A phenylalanine on one helix of the target, a glutamine amidotransferase type-2 domain-containing protein, marked the binding site, alongside a leucine on another helix and nearby proline-containing loops. All structures here were modeled, so every effect on binding is a prediction and not a measurement.

Target sequence: MCGVYGYRRRSGPPQADLLAHLAGLAGTRGPHAHGHATRGARHVALGPVNPAPLSTVMDSVIGHARMTTAGHYQDLSCVQPLQAGRYWVAHNGTIPGHRFHATTHGLTLQTDSDSEILAHLLPRAASLAGVAGLLDLLTPGLPLALLTLDDQGVITAARRAHPLHVLRAAEGTYLCSLPFPGSEPLPDQTVTRFSATGETSHPLSTTASLRNAQGGPAWTP

Starting 66-residue minibinder: MREFDFDDPSDFIELVERILRLLMEYFSKGSLSDFDSDSDADSEAARRRRRAYLRRLRAFYRRLRR

This is the structural model for those sequences.
């Protein structure tokens, strides 16, 4: 019911037509609200994706589109991407007990979005191993597709079961929760960090024994 | 609860253990409003989701301890 997309700038801005296409793809999963965020701005609106504001994006960006039930609360404060701390968060998935986790960690949530807890807790993990552990703690074995954008322009992409595709172009890296021309899937159960200097990755390993019954330990290849 | 360092393996293992204990206590009391804030019902679906969540988190914890 939700779609995510993004662009990590390396040497140049995104191709405007490709970025608009990714937003449109994400919007096929979520016609009721949408948004995108760069390192200095967040743009959200109700209704189907309108790609016109994306034509001016010159830097790293993440975006989100969602479906909401008709006649329900239509509050832009819950539309993704969300901010807490130094992160923008675009999340496709469910975080059970997000208020329990907030209370347990002494956090005050500012929205009703379960995805907000990720923005609060991600700053407590500097390493990809720490990020993977956090995701395994909050969403053990649950489907997810996650993009975050921090104040340094670093994009973190995580997937478990939900699709997330990548195209590594000359100007930068494109990401979308649906396949697009030239793209390939990111490895399942993986967290990947995209920065100006390259990318690194780390496995997600919650319930790996259930998924890898014939393989070795979930933590080592 | 104290602030745990997610980048320190022993600290993170302690965090997961404490969350497991808190969840088991929370679920034993039947108070689910804070855990599934979107659901007011103690429905079979909600019970199934919390059991699956706890089972998967226990499996994760056991793997961390290896």
């Amino acid at each position: 019911m939700c779609g995510v997309y993004g662009y990590r700038r390396r040497s140049g801005p995104p191709q405007a037509d490709l970025l608009a296409h990714l937003a449109g793809l994400a919007g096929t999963r979520g016609p009721h609200a949408h948004g995108h965020a760069t390192r200095g701005a967040r743009h959200v609106a109700l209704g189907p994706v309108n790609p016109a504001p994306l034509s001016t994006v010159m830097d790293s960006v993440i975006g989100h589109a969602r479906m909401t039930t008709a006649g329900h609360y239509q509050d832009l404060s819950c539309v993704q991407p969300l901010q807490a701390g130094r992160y923008w968060v675009a999340h496709n998935g469910t975080i059970p007990g997000h208020r329990f986790h907030a209370t347990t960690h002494g956090l005050t949530l500012q929205t009703d979005s379960d995805s907000e807890i990720l923005a609060h807790l991600l700053p407590r993990a500097a390493s990809l191993a720490g990020v993977a552990g956090l995701l395994d703690l909050l969403t053990p074995g649950l489907p997810l597709a996650l993009l975050t954008l921090d104040d340094q322009g670093v994009i973190t992409a995580a997937r478990r079961a939900h699709p997330l595709h990548v195209l590594r172009a000359a100007e930068g890296t494109y990401l979308c929760s649906l396949p697009f021309p030239g793209s390939e899937p990111l490895p399942d159960q993986t967290v990947t960090r995209f920065s100006a200097t390259g990318e690194t990755s780390h496995p997600l390993s919650t319930t790996a024994s259930l998924r890898n019954a014939q393989g070795g330990p979930a933590w080592t290849p | 609860m104290r602030e745990f360092d997610f980048d320190d393996p022993s600290d993170f293992i302690e965090l997961v253990e404490r969350i497991l204990r808190l969840l088991m206590e929370y679920f034993s009391k039947g108070s689910l409003s804070d855990f599934d804030s979107d659901s007011d019902a103690d429905s079979e679906a909600a019970r199934r989701r919390r059991r699956a969540y706890l089972r998967r988190l226990r499996a994760f914890y056991r793997r961390l301890r290896r």

The binder's first helix lay against target Phe100, Thr104 and Leu137, and its second against Pro96, Leu137 and Pro140. Its N-terminal loop reached the target from Arg124 to Ser127, while its central loop, between the helices, passed Gly97. Below, residues numbered up to 66 belong to the binder and higher numbers to the target.

## Variant 1

Mutating glutamate 3 to methionine, leucine 22 to methionine and phenylalanine 60 to isoleucine was predicted to diminish binding greatly. Glu3 had formed a salt bridge with target Arg124, Leu22 had touched Phe100, and Phe60 had covered Gly133, Asp136 and Leu137. Losing the charge and the flat ring may have mattered, but no reliable pose emerged to show it.

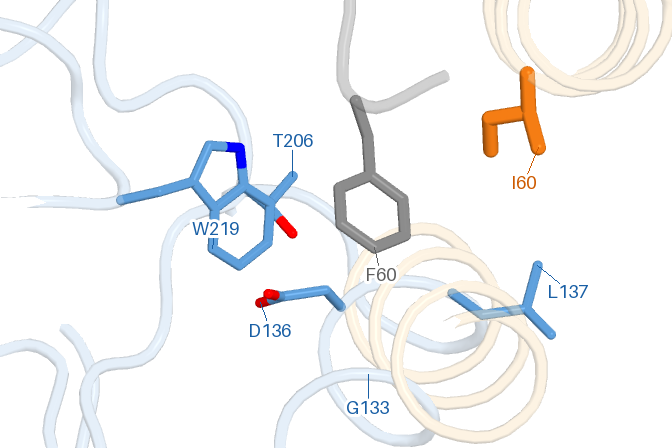
Phenylalanine 60 to isoleucine, overlaid on the earlier pose, with the old side chain gray, the new one orange and target residues including Gly133, Asp136 and Leu137 blue. The close-ups each come from a single predicted structure, whose polar contacts are dashed; the text counts only contacts that most of the models share.

## Variant 2

With phenylalanine 6 to tyrosine, tyrosine 53 to phenylalanine and phenylalanine 60 to tyrosine, the binder was predicted to bind much more weakly. It could not be placed confidently. Hydroxyls were added to rings that had met target Leu134 and Leu137, while the Tyr53 hydroxyl, suited to hydrogen bonding with His101, was removed.

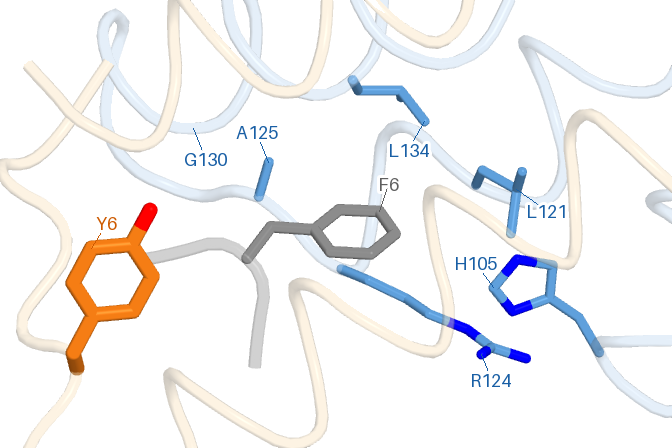
Phenylalanine 6 to tyrosine, overlaid on the earlier pose near target Leu121, Arg124 and Leu134.

## Variant 3

Together, aspartate 36 to proline, arginine 49 to phenylalanine and arginine 56 to asparagine were predicted to boost binding. On the second helix, Arg49 had lacked a stable partner, whereas Phe49 lay against target Pro96, Leu142 and Leu210, plausibly burying nonpolar surface. Asn56 hydrogen-bonded to the Pro140 backbone, replacing the arginine's bond to Gly141, and Pro36 made no lasting contact. All three mutations were carried forward.

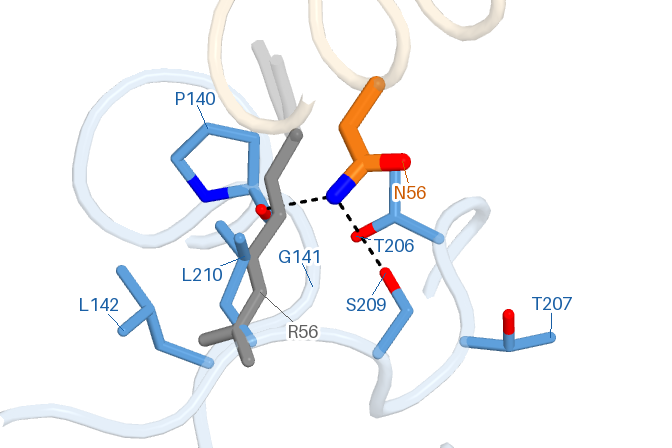
Arginine 56 to asparagine near target Pro140, Gly141 and Ser209.

## Variant 4

Phenylalanine 35 to glutamate, serine 39 to arginine and alanine 52 to glycine left predicted binding about unchanged, and were not kept. Glu35 gave up the ring's contacts with target Pro96, Gly97 and Phe100, while positions 39 and 52 stayed peripheral. New contacts from Phe27 and Tyr53 to Trp219 may have compensated.

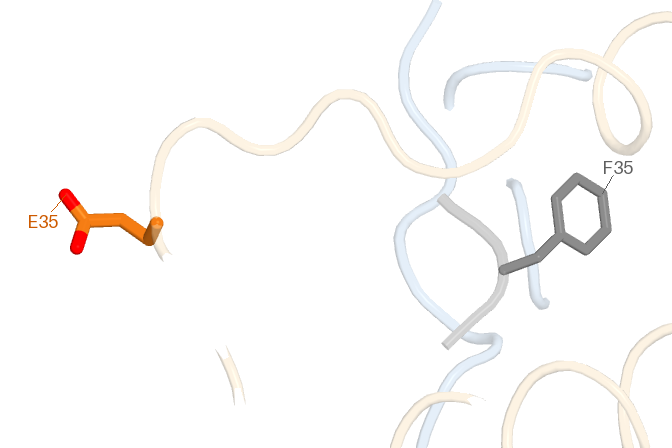
Phenylalanine 35 to glutamate, with the old binder overlaid on the new pose and no target residue near enough to draw.

## Variant 5

A variant carrying glutamate 3 to aspartate, phenylalanine 6 to methionine and leucine 23 to phenylalanine was predicted to bind far more weakly than the best design so far. Its pose was uncertain. The shorter acid may have reached target Arg124 poorly, methionine may have fitted Leu121 and Leu134 less well than a ring, or Phe23 may have crowded Phe100.

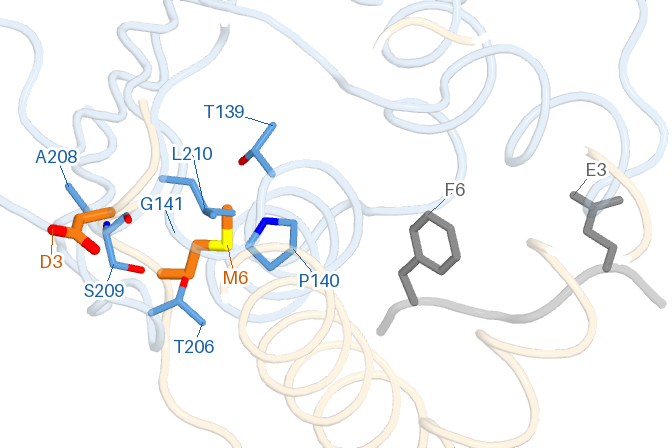
Phenylalanine 6 to methionine and glutamate 3 to aspartate, overlaid on the earlier pose, with target Pro140, Gly141 and Leu210.

## Variant 6

Tyrosine 26 to threonine, serine 39 to alanine and asparagine 56 to proline were predicted to diminish binding sharply. Thr26 lost the tyrosine's contact with target Phe100, and position 39 remained unengaged. Pro56 still touched Pro140 but made no hydrogen bond. Lacking a backbone NH, it may also have disturbed the second helix.

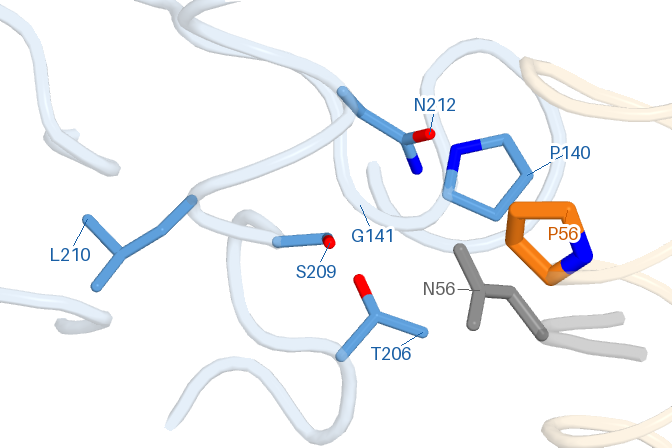
Asparagine 56 to proline near target Pro140, Gly141 and Ser209.

## Variant 7

After phenylalanine 12 to leucine, tyrosine 53 to phenylalanine and arginine 63 to serine, the design was predicted to bind much more weakly, with no dependable pose. Phe12 had contacted target Gly133 and Leu137, while Tyr53 and Arg63 had hydrogen-bonded to His101 and the Ser205 backbone, respectively. As in variant 2, the missing Tyr53 hydroxyl was a possible cause, though never tested alone.

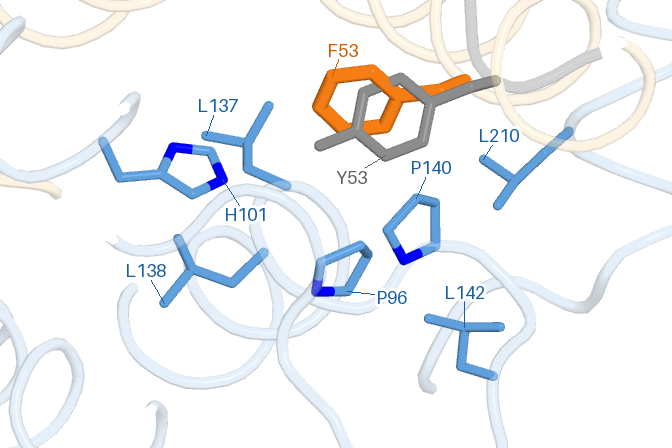
Tyrosine 53 to phenylalanine near target Pro96, His101 and Pro140.

## Variant 8

Combining phenylalanine 12 to leucine, serine 33 to glutamate and serine 37 to proline gave a design predicted to bind more tightly. Neither central-loop serine had held a steady contact. Now Glu33 formed a salt bridge with target Arg99, and Pro37 rested on Thr94 and Pro96, perhaps also stiffening the loop. Leu12 kept Gly133 but lost Leu137, which Phe6 picked up. This became the best design so far.

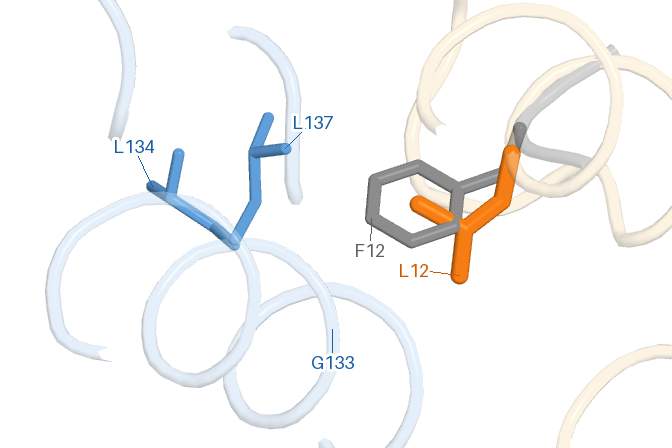
Phenylalanine 12 to leucine near target Gly133, Leu134 and Leu137.

## Variant 9

Leucine 12 to phenylalanine, asparagine 56 to arginine and arginine 63 to glutamate were predicted to diminish binding. Asn56 had by now been hydrogen-bonding to target Ser209, and Arg56 bonded to the Ala218 backbone instead. Phe6 lost its backbone bond to Arg124, yet Phe12 gained Leu134 and Glu63 bonded to Ser205, so the contacts offered no clear explanation.

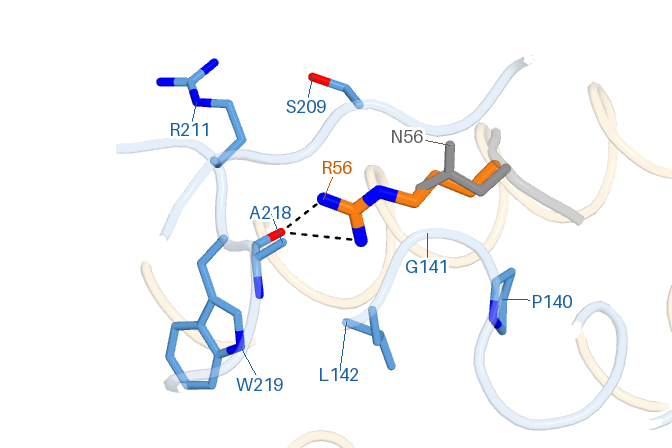
Asparagine 56 to arginine near target Pro140, Ser209 and Ala218.

## Variant 10

The variant with aspartate 7 to glutamate, leucine 23 to phenylalanine and phenylalanine 60 to tryptophan was predicted to bind far more weakly, and its placement was unresolved. Asp7 had hydrogen-bonded to target Ala126 and Ser127, Leu23 had met Phe100, and Phe60 had lain over Gly133. Each replacement was larger, suggesting that at least one site lacked room.

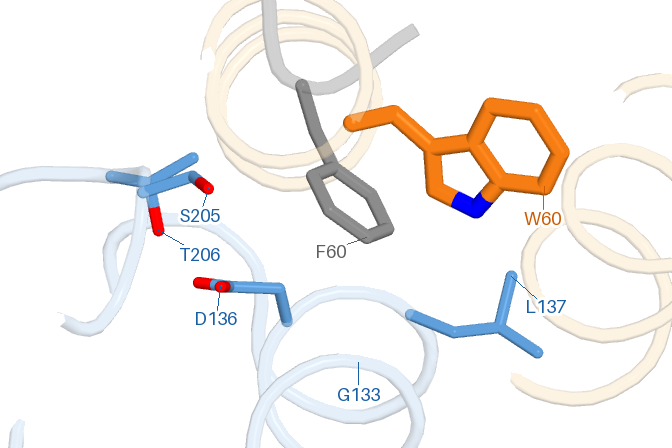
Phenylalanine 60 to tryptophan, overlaid on the earlier pose near target Gly133, Asp136 and Leu137.

## Variant 11

Changing aspartate 7 to methionine, tyrosine 26 to tryptophan and phenylalanine 35 to asparagine was predicted to diminish binding severely. The binder adopted a different pose, with Met7 on target Gly133 and neither Trp26 nor Asn35 holding Phe100. Methionine lacks the carboxylate that suited the backbone of Ala126 and Ser127, so the N-terminal loop may have lost an anchor.

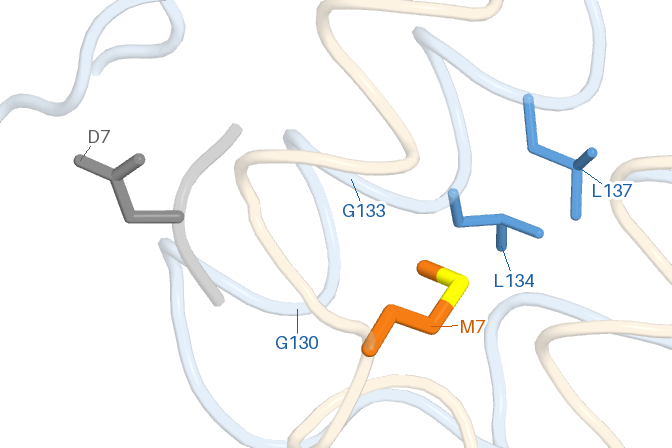
Aspartate 7 to methionine, with the old binder overlaid on the new pose near target Gly130, Gly133 and Leu134.

## Variant 12

Isoleucine 19 to phenylalanine, aspartate 38 to tyrosine and phenylalanine 49 to proline yielded a design predicted to bind much more weakly. In a shifted pose, Phe19 reached target Phe100 and His101, and Tyr38 reached Pro96. These gains were apparently outweighed, as Pro49, a poor helix former, left the patch around Leu142 and the central loop lost its Glu33 salt bridge and its backbone bond to Gly97.

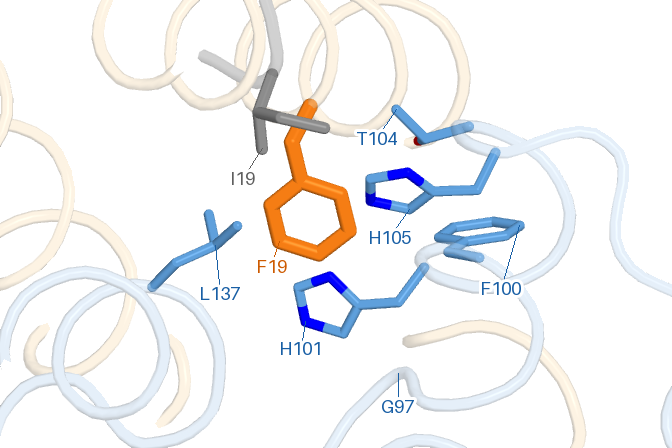
Isoleucine 19 to phenylalanine near target Phe100, His101 and Leu137.

## Variant 13

Alanine 45 to isoleucine, tyrosine 53 to valine and phenylalanine 60 to histidine were predicted to diminish binding greatly, leaving no trustworthy pose. Ala45 had only grazed target Trp219, making the aromatic positions likelier causes. Valine could not reproduce the Tyr53 bond to His101, and histidine offered Leu137 a smaller, more polar ring.

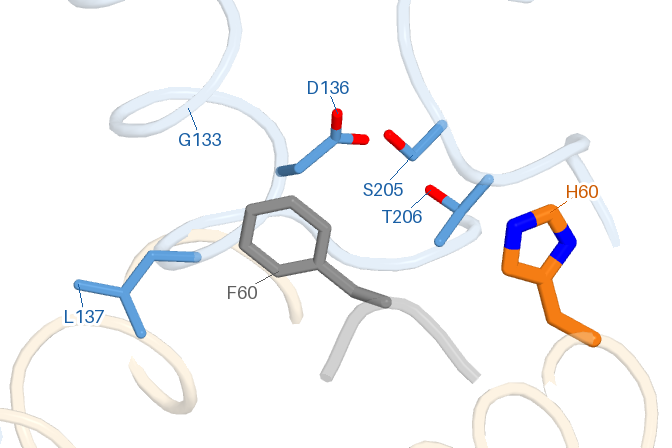
Phenylalanine 60 to histidine, overlaid on the earlier pose near target Gly133, Asp136 and Leu137.

## Variant 14

With proline 36 to aspartate, aspartate 38 to glutamate and tyrosine 53 to aspartate, the binder was predicted to bind far more weakly. The pose moved, Asp36 lost the proline's contact with target Trp219, and Glu38 found no partner. Asp53 still touched Pro96 and Leu142 but lost Pro140 and the His101 bond. A charge was probably costly on this largely nonpolar surface.

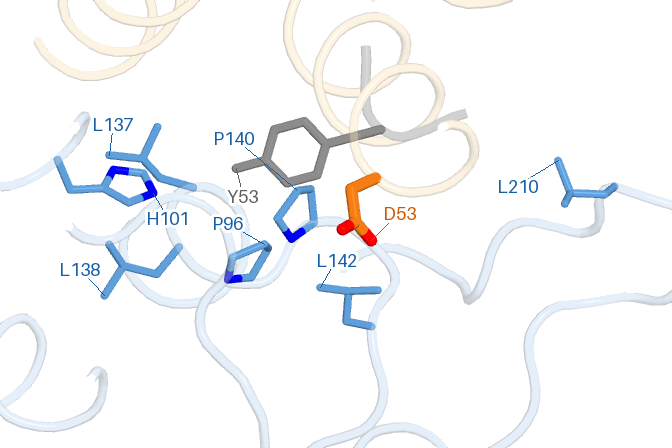
Tyrosine 53 to aspartate near target Pro96, His101 and Leu142.

## Variant 15

The combination of glutamate 33 to glutamine, phenylalanine 49 to tyrosine and arginine 63 to tyrosine was predicted to diminish binding. Neutral Gln33 lost the salt bridge to target Arg99, and position 63 moved from Ser205 to Leu210. Tyr49 hydrogen-bonded to His101 and the Leu138 backbone but released Leu210 and Trp219. The added bonds seemingly did not repay the lost packing and charge pairing.

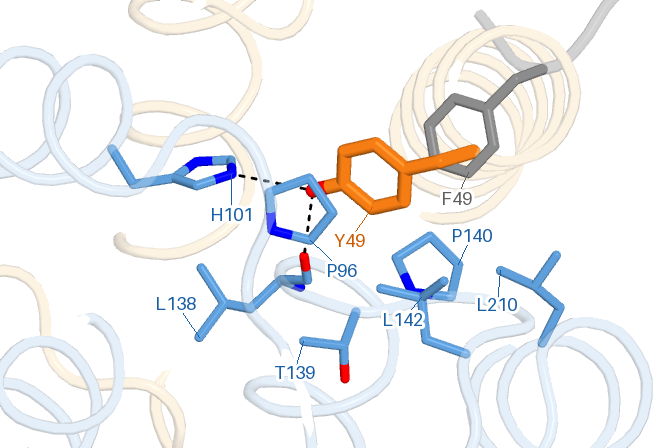
Phenylalanine 49 to tyrosine near target Pro96, His101 and Leu138.

## Variant 16

Leucine 22 to arginine, tyrosine 26 to asparagine and proline 36 to leucine produced a variant predicted to bind more weakly. Arg22 stayed on target Phe100 and added a hydrogen bond to Thr104, and Leu36 retained Trp219. The cost more likely came from Asn26 leaving Phe100 and from Glu33 and Asp34 losing their salt bridges to Arg99.

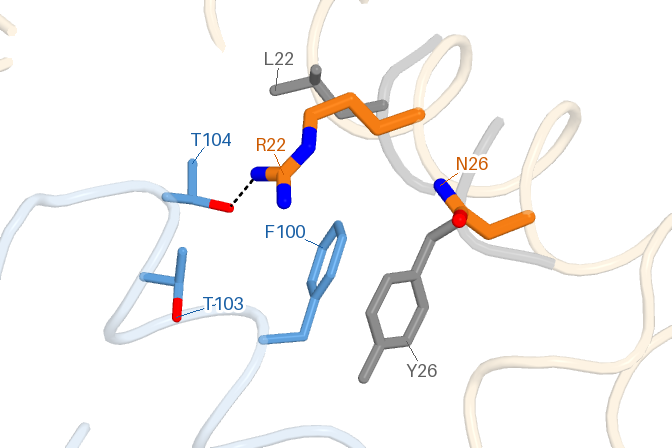
Leucine 22 to arginine and tyrosine 26 to asparagine near target Phe100, Thr103 and Thr104.

## Variant 17

Mutating serine 10 to glutamate, phenylalanine 49 to arginine and asparagine 56 to arginine was predicted to diminish binding steeply. Glu10 stayed unengaged. Arg49 kept only target Trp219, consistent with Pro96, Leu142 and Leu210 preferring a nonpolar partner. Arg56 lacked the Ser209 bond, and both Glu33 and Pro37 lost their contacts.

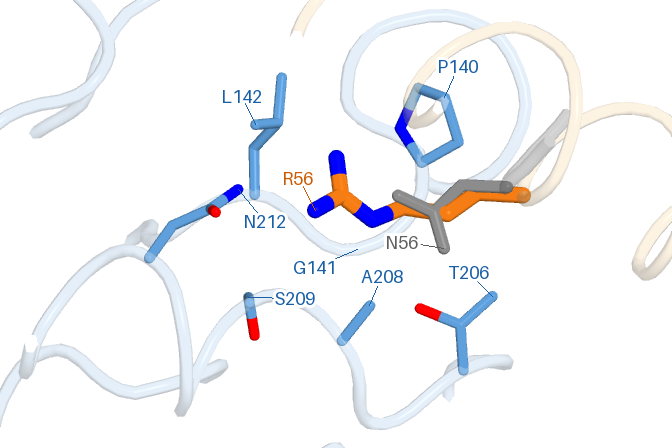
Asparagine 56 to arginine near target Pro140, Gly141 and Ser209.

## Variant 18

A design bearing aspartate 5 to alanine, serine 39 to isoleucine and asparagine 56 to leucine was predicted to bind much more weakly. Asp5 and Ser39 had merely brushed target Arg124 and Pro217. Leucine could not supply the Asn56 side chain's hydrogen bonding, a plausible cause that remained uncertain without a reliable pose.

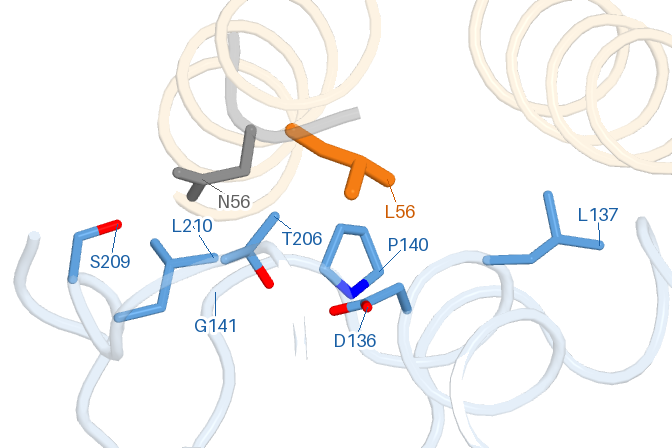
Asparagine 56 to leucine, overlaid on the earlier pose near target Pro140, Gly141 and Ser209.

## Final design and target preferences

Variant 8 was the best overall and was predicted to bind far more tightly than the starting design. It combined Pro36, Phe49 and Asn56 from variant 3 with Leu12, Glu33 and Pro37.

Final sequence: MREFDFDDPSDLIELVERILRLLMEYFSKGSLEDFPPDSDADSEAARRFRRAYLRNLRAFYRRLRR

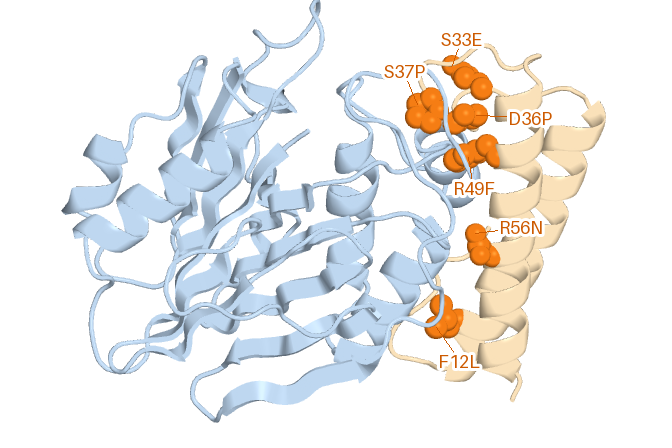
The final complex, with the target pale blue, the binder pale orange and side chains that differ from the start as orange spheres.

Because mutations always came in groups, single-position preferences remained inferences. On the second helix, the predictions favored a nonpolar ring at 49 against target Pro96, Leu142 and Leu210, a tyrosine at 53 bonding to His101, a compact polar amide at 56 beside Pro140, and phenylalanine at 60 over Gly133 and Leu137. On the first helix, they favored aliphatic side chains at 19, 22 and 23 with tyrosine at 26, together covering Phe100 and Leu137. In the loops, they favored Phe6 near Leu134, a short acid at 7 for Ala126 and Ser127, an acid at 33 facing Arg99, and proline at 37.

The predictions argued against proline within the second helix, charge at 49 or 53, removal of the Tyr53 hydroxyl, larger side chains at 7, 23 or 60, and small polar ones at 26.